Scientist: Which surface of the target, an acyltransferase from Gammaproteobacteria, does this nanobody cover?

Target: MTDNSNQADTNQIIAFDGKHEAAAAALALVETAHREICFLGSEMDMVLLDHPSVIDCLKQLCINSRRTQIRILVDETQSSIINSHRLLPLIAKLTSSISVNILSEKQQRPKNIVMLVDHSGYLRCLNNQRYQGQANLHDPLTVRELKQQFEECWNHSTADVATRRLNL

Starting nanobody: QVQLVESGGGLVQAGGSLRLSCAASRSDVRIYFMGWYRQAPGKQRELVADILIDGSTNYADSVKGRFTIARDNAKNTAYLQMNSLKPEDTAVYYCNAFARFGRLALLWGQGTQVTVSS

Predicted complex (target, then binder):
């Protein structure tokens, strides 16, 4: 009787504050993915995306299904290349599953970091510099709204050639 | 429901050692993060140390070199080894955890008193 909490994820906002809490929330979110992950930020984030456990999850997701679509939408990728971001080898090798696009300078968007999984969960920073924000593993309505905003930005973006041509 | 149970607090002389434990009440939950915070009377709660599921650690400057955090993922338990204790370390110590058990939740323990006498 004490383990009846083993049901499907429920709609509950959890706040995070700081790099380690944010990294934990990102890993929890990514682990729920079955098909699709969307990331929006200024760069490929080193706290949320460069964590070895997150990289392993992304790799396994792509191996498990050819339908997997990971879309990364950022202002630039040069900092990630300089810092040897752990996603770079996967991006270069798994071009059918992982796409990186550069935001249009004209596109109006929230400046907050956003991560979306399937049609179910999200993570968003309310303060990017502090890694303060919220995650919810099951909020389809909020995910739909954020996804519409992501799609608008994605449709006005351009593919990043630099990350696809790296030989790593 | 999942609870965090702290133990290991008490009274110790300056220069002494204590080991705090924080265990989740169930083993069938996944814990992504465990941390220790402390709060002295009249002060705000502050981070002491934390540890991610992969073993990555973080320490407050005031405890580096004296405190060590570790976790046993099979038991869903974190340990805080506190060496070279100072009167300034006197506080109520709280553990917290990001846990998943059908939902993601930030759990807090009830706290355990650590008193360091001079």
């Amino acid at each position: 009787m004490t383990d009846n909490s083993n049901q499907a994820d429920t709609n509950q906002i959890i706040a995070f504050d700081g790099k380690h809490e944010a990294a934990a929330a990102a890993l929890a979110l990514v682990e729920t993915a079955h098909r699709e992950i969307c990331f929006l930020g200024s760069e490929m984030d080193m706290v949320l995306l460069d964590h070895p456990s997150v990289i392993d999850c992304l790799k396994q997701l792509c191996i498990n299904s050819r339908r997997t679509q990971i879309r990364i939408l950022v202002d630039e990728t040069q900092s990630s290349i300089i810092n040897s971001h752990r996603l770079l080898p996967l991006i270069a090798k798994l071009t059918s599953s992982i796409s990186v696009n550069i935001l249009s300078e004209k596109q109006q968007r929230p400046k907050n970091i956003v991560m979306l999984v399937d049609h179910s969960g999200y993570l968003r920073c309310l303060n990017n510099q502090r890694y303060q924000g919220q995650a919810n593993l099951h909020d389809p309505l909020t995910v739909r709204e954020l996804k519409q905003q992501f799609e608008e930005c994605w449709n006005h973006s351009t593919a990043d050639v630099a990350t696809r041509r790296l030989n790593l | 429901q999942v609870q965090l149970v702290e133990s290991g607090g008490g009274l110790v002389q300056a220069g002494g050692s204590l080991r705090l434990s924080c265990a989740a009440s169930r083993s069938d939950v996944r814990i992504y993060f465990m941390g220790w915070y402390r709060q002295a009377p009249g002060k705000q709660r502050e981070l002491v140390a934390d540890i991610l599921i992969d073993g990555s650690t973080n320490y407050a400057d005031s405890v580096k070199g004296r405190f060590t955090i570790a976790r046993d993922n099979a038991k869903n338990t974190a340990y805080l080894q506190m060496n070279s204790l100072k009167p300034e370390d006197t506080a109520v110590y709280y553990c917290n955890a990001f846990a998943r058990f059908g939902r993601l939740a930030l759990l807090w323990g009830q706290g355990t008193q650590v008193t360091v006498s001079s």

Colleague: Mainly the helix face from target H20 to E31, with target I14, H51 and L137 around it. Small alanines in the middle leave room for a large side chain, while the ends offer polar partners. Numbering is sequential along each chain, with no antibody scheme. The structures and binding outcomes here all come from prediction rather than measurement.

Scientist: With the starting nanobody as the template, our best design so far, what does Y32->R/D50->Q/L106->T do?

Colleague: It ranks far lower. In the template, binder Y32 lies across target A24, L27 and A28 and hydrogen-bonds to E31, binder D50 hydrogen-bonds to target H20, and binder L106 grazes target I14. The variant has no reliable pose. Arginine may suit that nonpolar patch poorly, but the mutations cannot be judged separately.

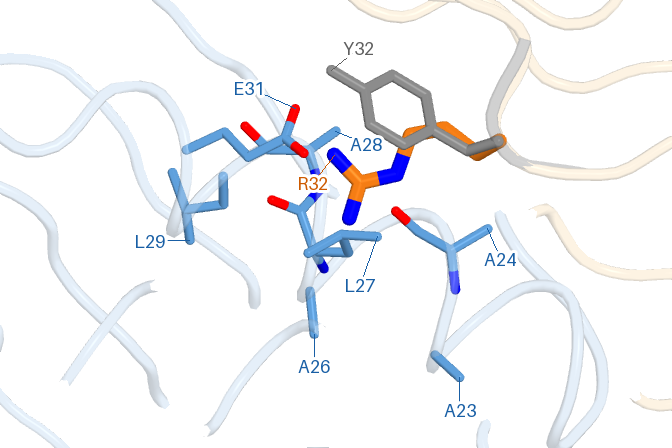
Y32->R overlaid on the template's pose, with the old side chain gray, the new one orange, and target residues including A24, L27, A28 and E31 blue. Throughout, dashed lines are the polar contacts of just the one model drawn; some don't hold up in repeat predictions, and the text doesn't count them.

Scientist: What about A105->G?

Colleague: Predicted binding is essentially unchanged, so the template stays. Either CDR3 residue only brushes target I14. The salt bridge from binder R100 to target D9 disappears, suggesting it contributes little.

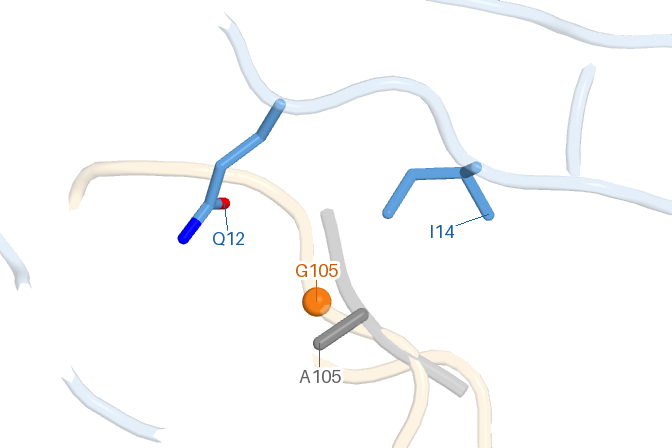
A105->G beside target Q12 and I14.

Scientist: And D54->E/N58->Q/A105->Q?

Colleague: This variant ranks higher and becomes the template. The longer side chains keep the same partners: binder E54 hydrogen-bonds to target H51, Q58 rests against target H20, and Q105 skims target I14. Binder F33 loses its contact with target H20. These contacts do not explain the gain, and no single mutation can take the credit.

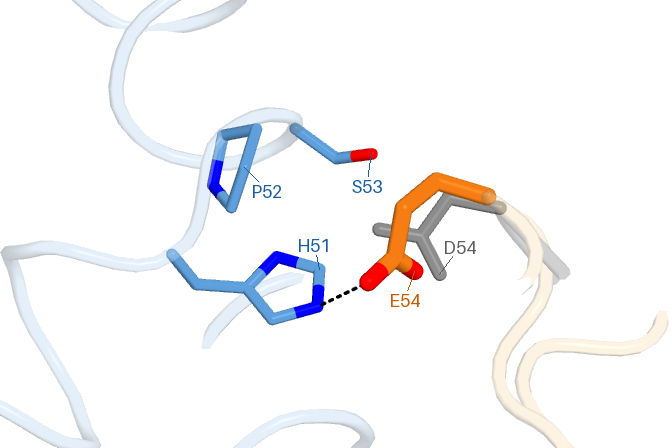
D54->E beside target H51, P52 and S53.

Scientist: How does E54->K fare?

Colleague: It is predicted to weaken binding sharply. Glutamate hydrogen-bonds to target H51, whereas the lysine variant cannot be placed with confidence. Lysine reverses the charge and cannot accept a hydrogen bond, which probably makes it a poor partner for that histidine.

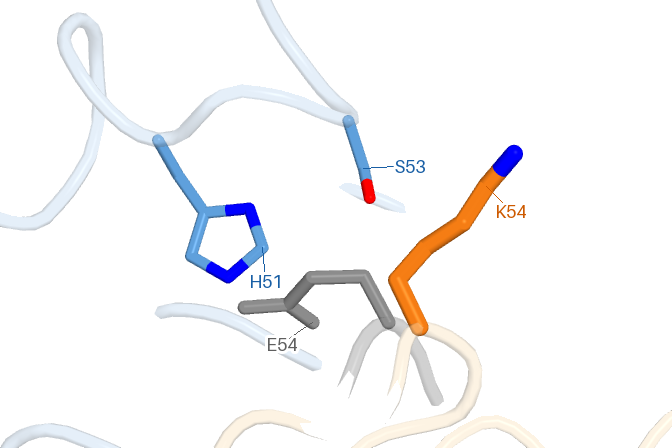
E54->K near target H51 and S53.

Scientist: What happens with L52->D?

Colleague: Predicted binding is reduced. This CDR2 leucine leans on target H20, while aspartate only grazes target H51. Binder E54 gains hydrogen bonds to target S53, but these apparently do not make up for the lost nonpolar packing.

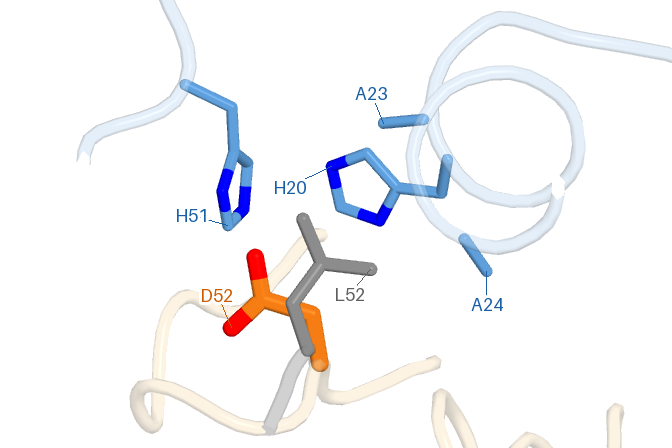
L52->D among target H20, A23, A24 and H51.

Scientist: And Y32->V?

Colleague: That is expected to hurt badly, and no dependable pose emerges. Valine is nonpolar, but probably too short to cover target A24, L27 and A28 as the ring does, and it has no hydroxyl for target E31. As a single mutation, it points directly to the importance of this CDR1 tyrosine.

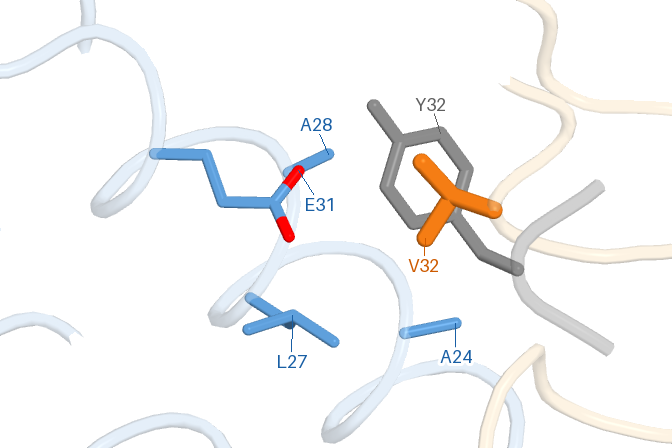
Y32->V facing target A24, L27, A28 and E31.

Scientist: What does Y32->F/E54->Y/L104->N give?

Colleague: A far lower rank, with no convincing placement on the target. Phenylalanine drops the hydroxyl that bonds to target E31, and tyrosine replaces the acid beside target H51. Asparagine puts a polar group where leucine nestles among target I14, A28 and L137. Any of these could contribute, so the hydroxyl's own value remains open.

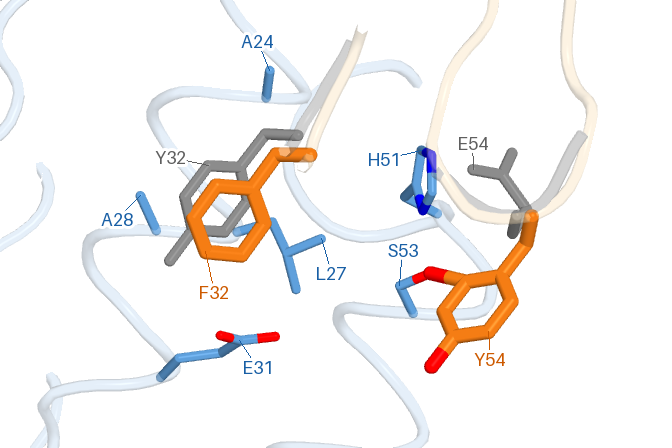
Y32->F/E54->Y with target A24, L27, A28, E31, H51 and S53.

Scientist: What about I31->V?

Colleague: Predicted binding is improved, and the template takes on V31. Neither side chain touches the target steadily, but binder F33 regains its contact with target H20. The smaller residue may help indirectly by letting CDR1 settle differently.

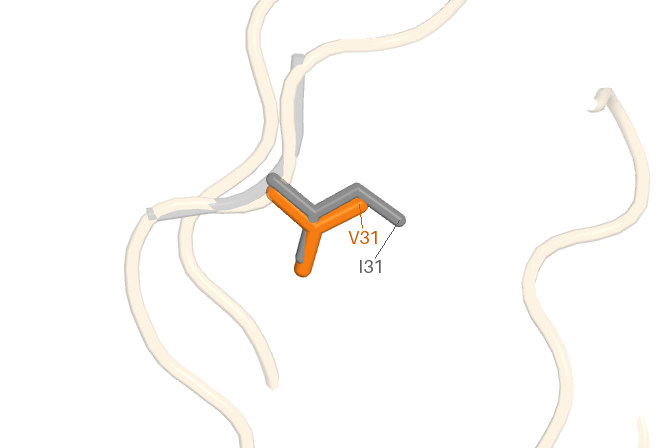
I31->V, with no target residue near enough to draw.

Scientist: How does F98->I fare?

Colleague: It ranks higher and is carried forward. In the template, this CDR3 phenylalanine touches target I14, F16, E21, A24 and A25, of which isoleucine keeps only E21. Binder R100 trades its salt bridge to target D9 for packing against target L137. Less bulk might let the loop sit more comfortably, though the contacts alone do not explain the gain.

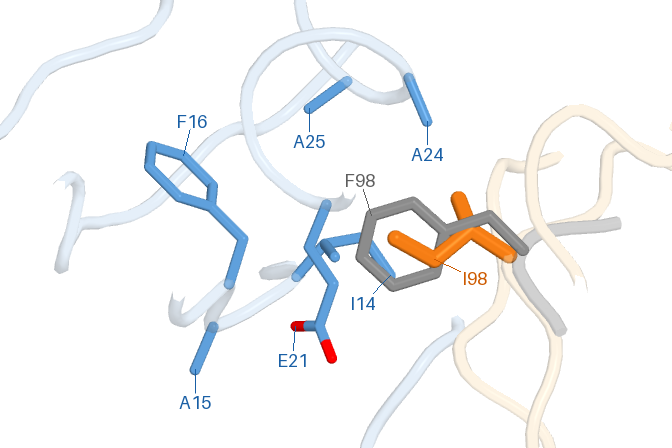
F98->I near target I14, F16, E21, A24 and A25.

Scientist: And S56->G?

Colleague: It ranks about level, so serine stays. Both residues make only glancing contact with target H20, so the hydroxyl seems to add little.

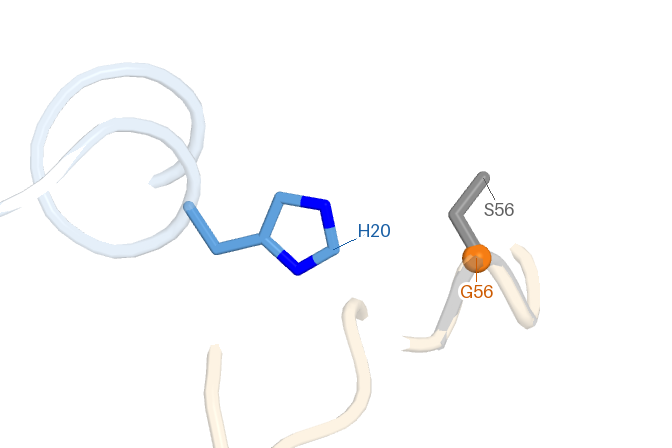
S56->G beside target H20.

Scientist: What happens with E54->D?

Colleague: Predicted binding is about the same, and the template keeps E54. Both acids touch and hydrogen-bond to target H51. Taken with the lysine variant, this suggests that the carboxylate matters more than its reach.

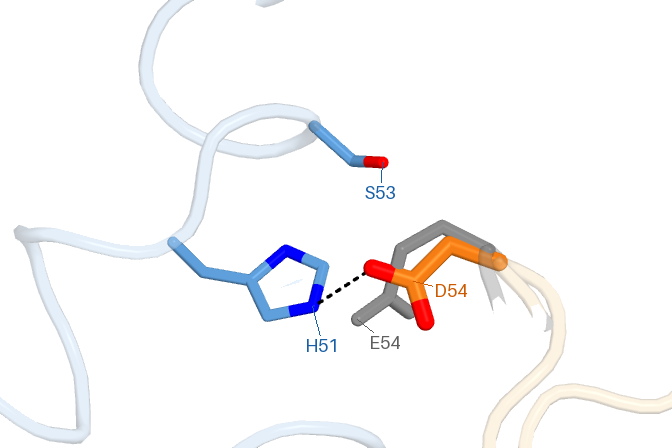
E54->D near target H51 and S53.

Scientist: What does F33->Y do?

Colleague: It is expected to make little difference, so F33 remains. Either ring sits against target H20 and E21, and the added hydroxyl finds no new partner.

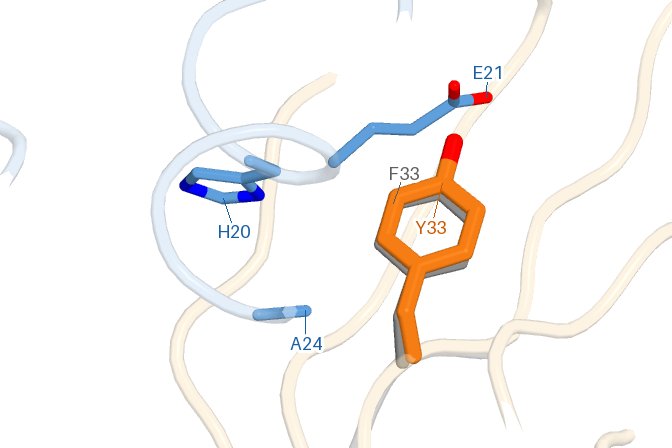
F33->Y beside target H20, E21 and A24.

Scientist: And D50->S?

Colleague: The rank hardly moves, and D50 stays. Serine gives up aspartate's packing against target H20 but keeps the hydrogen bond, so a charge appears unnecessary here.

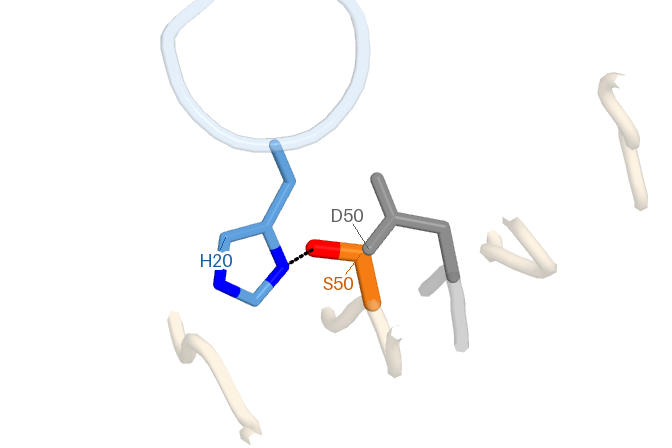
D50->S next to target H20.

Scientist: What about Q105->E?

Colleague: Predicted binding is effectively unchanged, and so is the template. Amide and acid alike scarcely reach target I14, which fits a tolerant position at the interface's edge.

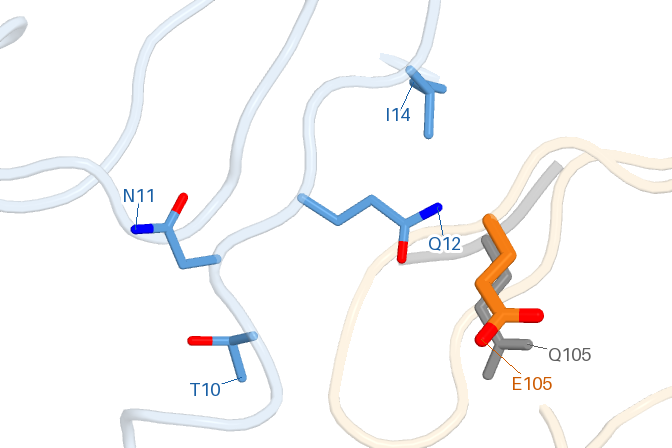
Q105->E near target T10, N11, Q12 and I14.

Scientist: How does Y32->I/F33->H/L106->N fare?

Colleague: It ranks much lower. Binder I32 still covers target A24, L27 and A28 but loses both the packing and the hydrogen bond with E31. Binder H33 keeps target H20 while exchanging E21 for A24, and N106 contacts target I14 as leucine does. Binder L52 also picks up target H51. Losing those glutamate contacts is a plausible cause, but no mutation is isolated.

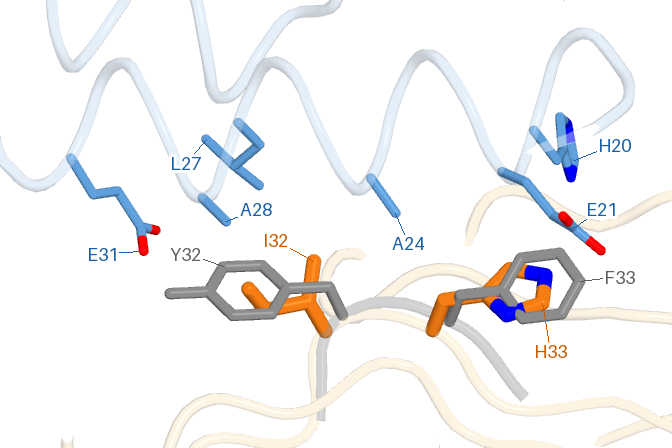
Y32->I/F33->H along target H20, E21, A24, L27, A28 and E31.

Scientist: And L52->F?

Colleague: Predicted binding is greatly reduced. Leucine's contact with target H20 gives way to ring contacts with target A23, A24 and H51, and binder I98 gains target A24. Aspartate and phenylalanine both abandon that histidine and both rank lower, suggesting that leucine's fit against target H20 outweighs added contacts nearby.

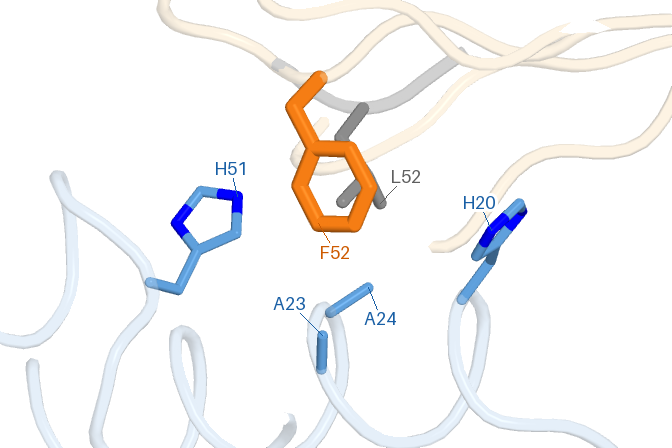
L52->F among target H20, A23, A24 and H51.

Scientist: What does Y32->N/R100->E/R103->S give?

Colleague: It is predicted to weaken binding severely, leaving no trustworthy pose. Asparagine removes the ring covering the target helix, glutamate reverses the charge of a residue resting on target L137, and serine replaces an arginine that only brushes target Q12. Given the valine variant, losing the tyrosine may be enough, though the other mutations could add to it.

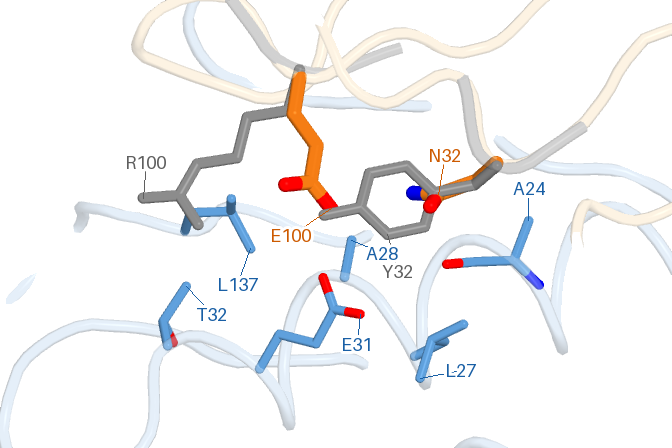
Y32->N/R100->E overlaid on the template's pose, near target A24, L27, A28, E31, T32 and L137.

Scientist: Which design ranks highest overall?

Colleague: The one carrying I31->V/D54->E/N58->Q/F98->I/A105->Q. It ranks far above the start and has a confidently predicted interface.

Final nanobody: QVQLVESGGGLVQAGGSLRLSCAASRSDVRVYFMGWYRQAPGKQRELVADILIEGSTQYADSVKGRFTIARDNAKNTAYLQMNSLKPEDTAVYYCNAIARFGRLQLLWGQGTQVTVSS

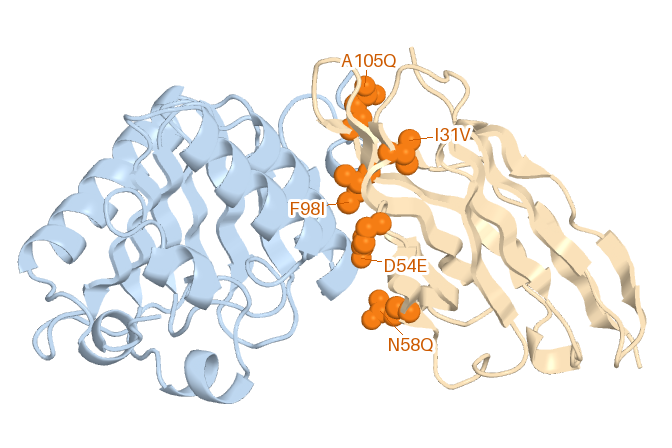
The whole final complex, with the target pale blue, the binder pale orange, and side chains that differ from the start as orange spheres.

Scientist: So what does this target want from a binder?

Colleague: The predictions favor tyrosine at binder position 32, spanning target A24, L27 and A28 and hydrogen-bonding to E31. In CDR2, they favor leucine at 52 against target H20 and either acid at 54 for target H51. Around target H20, they accept phenylalanine or tyrosine at binder 33, and aspartate or serine as the hydrogen-bond partner at 50. They also prefer the smaller valine at binder 31 and isoleucine at 98, while 56 and 105 look tolerant.

The modelled interface also pairs binder R30 with target E31, Y37 with target E21, and L104 with the nonpolar patch around target I14, though none is varied alone. The changes to avoid, by these predictions, are removing the ring at binder 32, putting lysine at 54, and making 52 acidic or bulky and aromatic.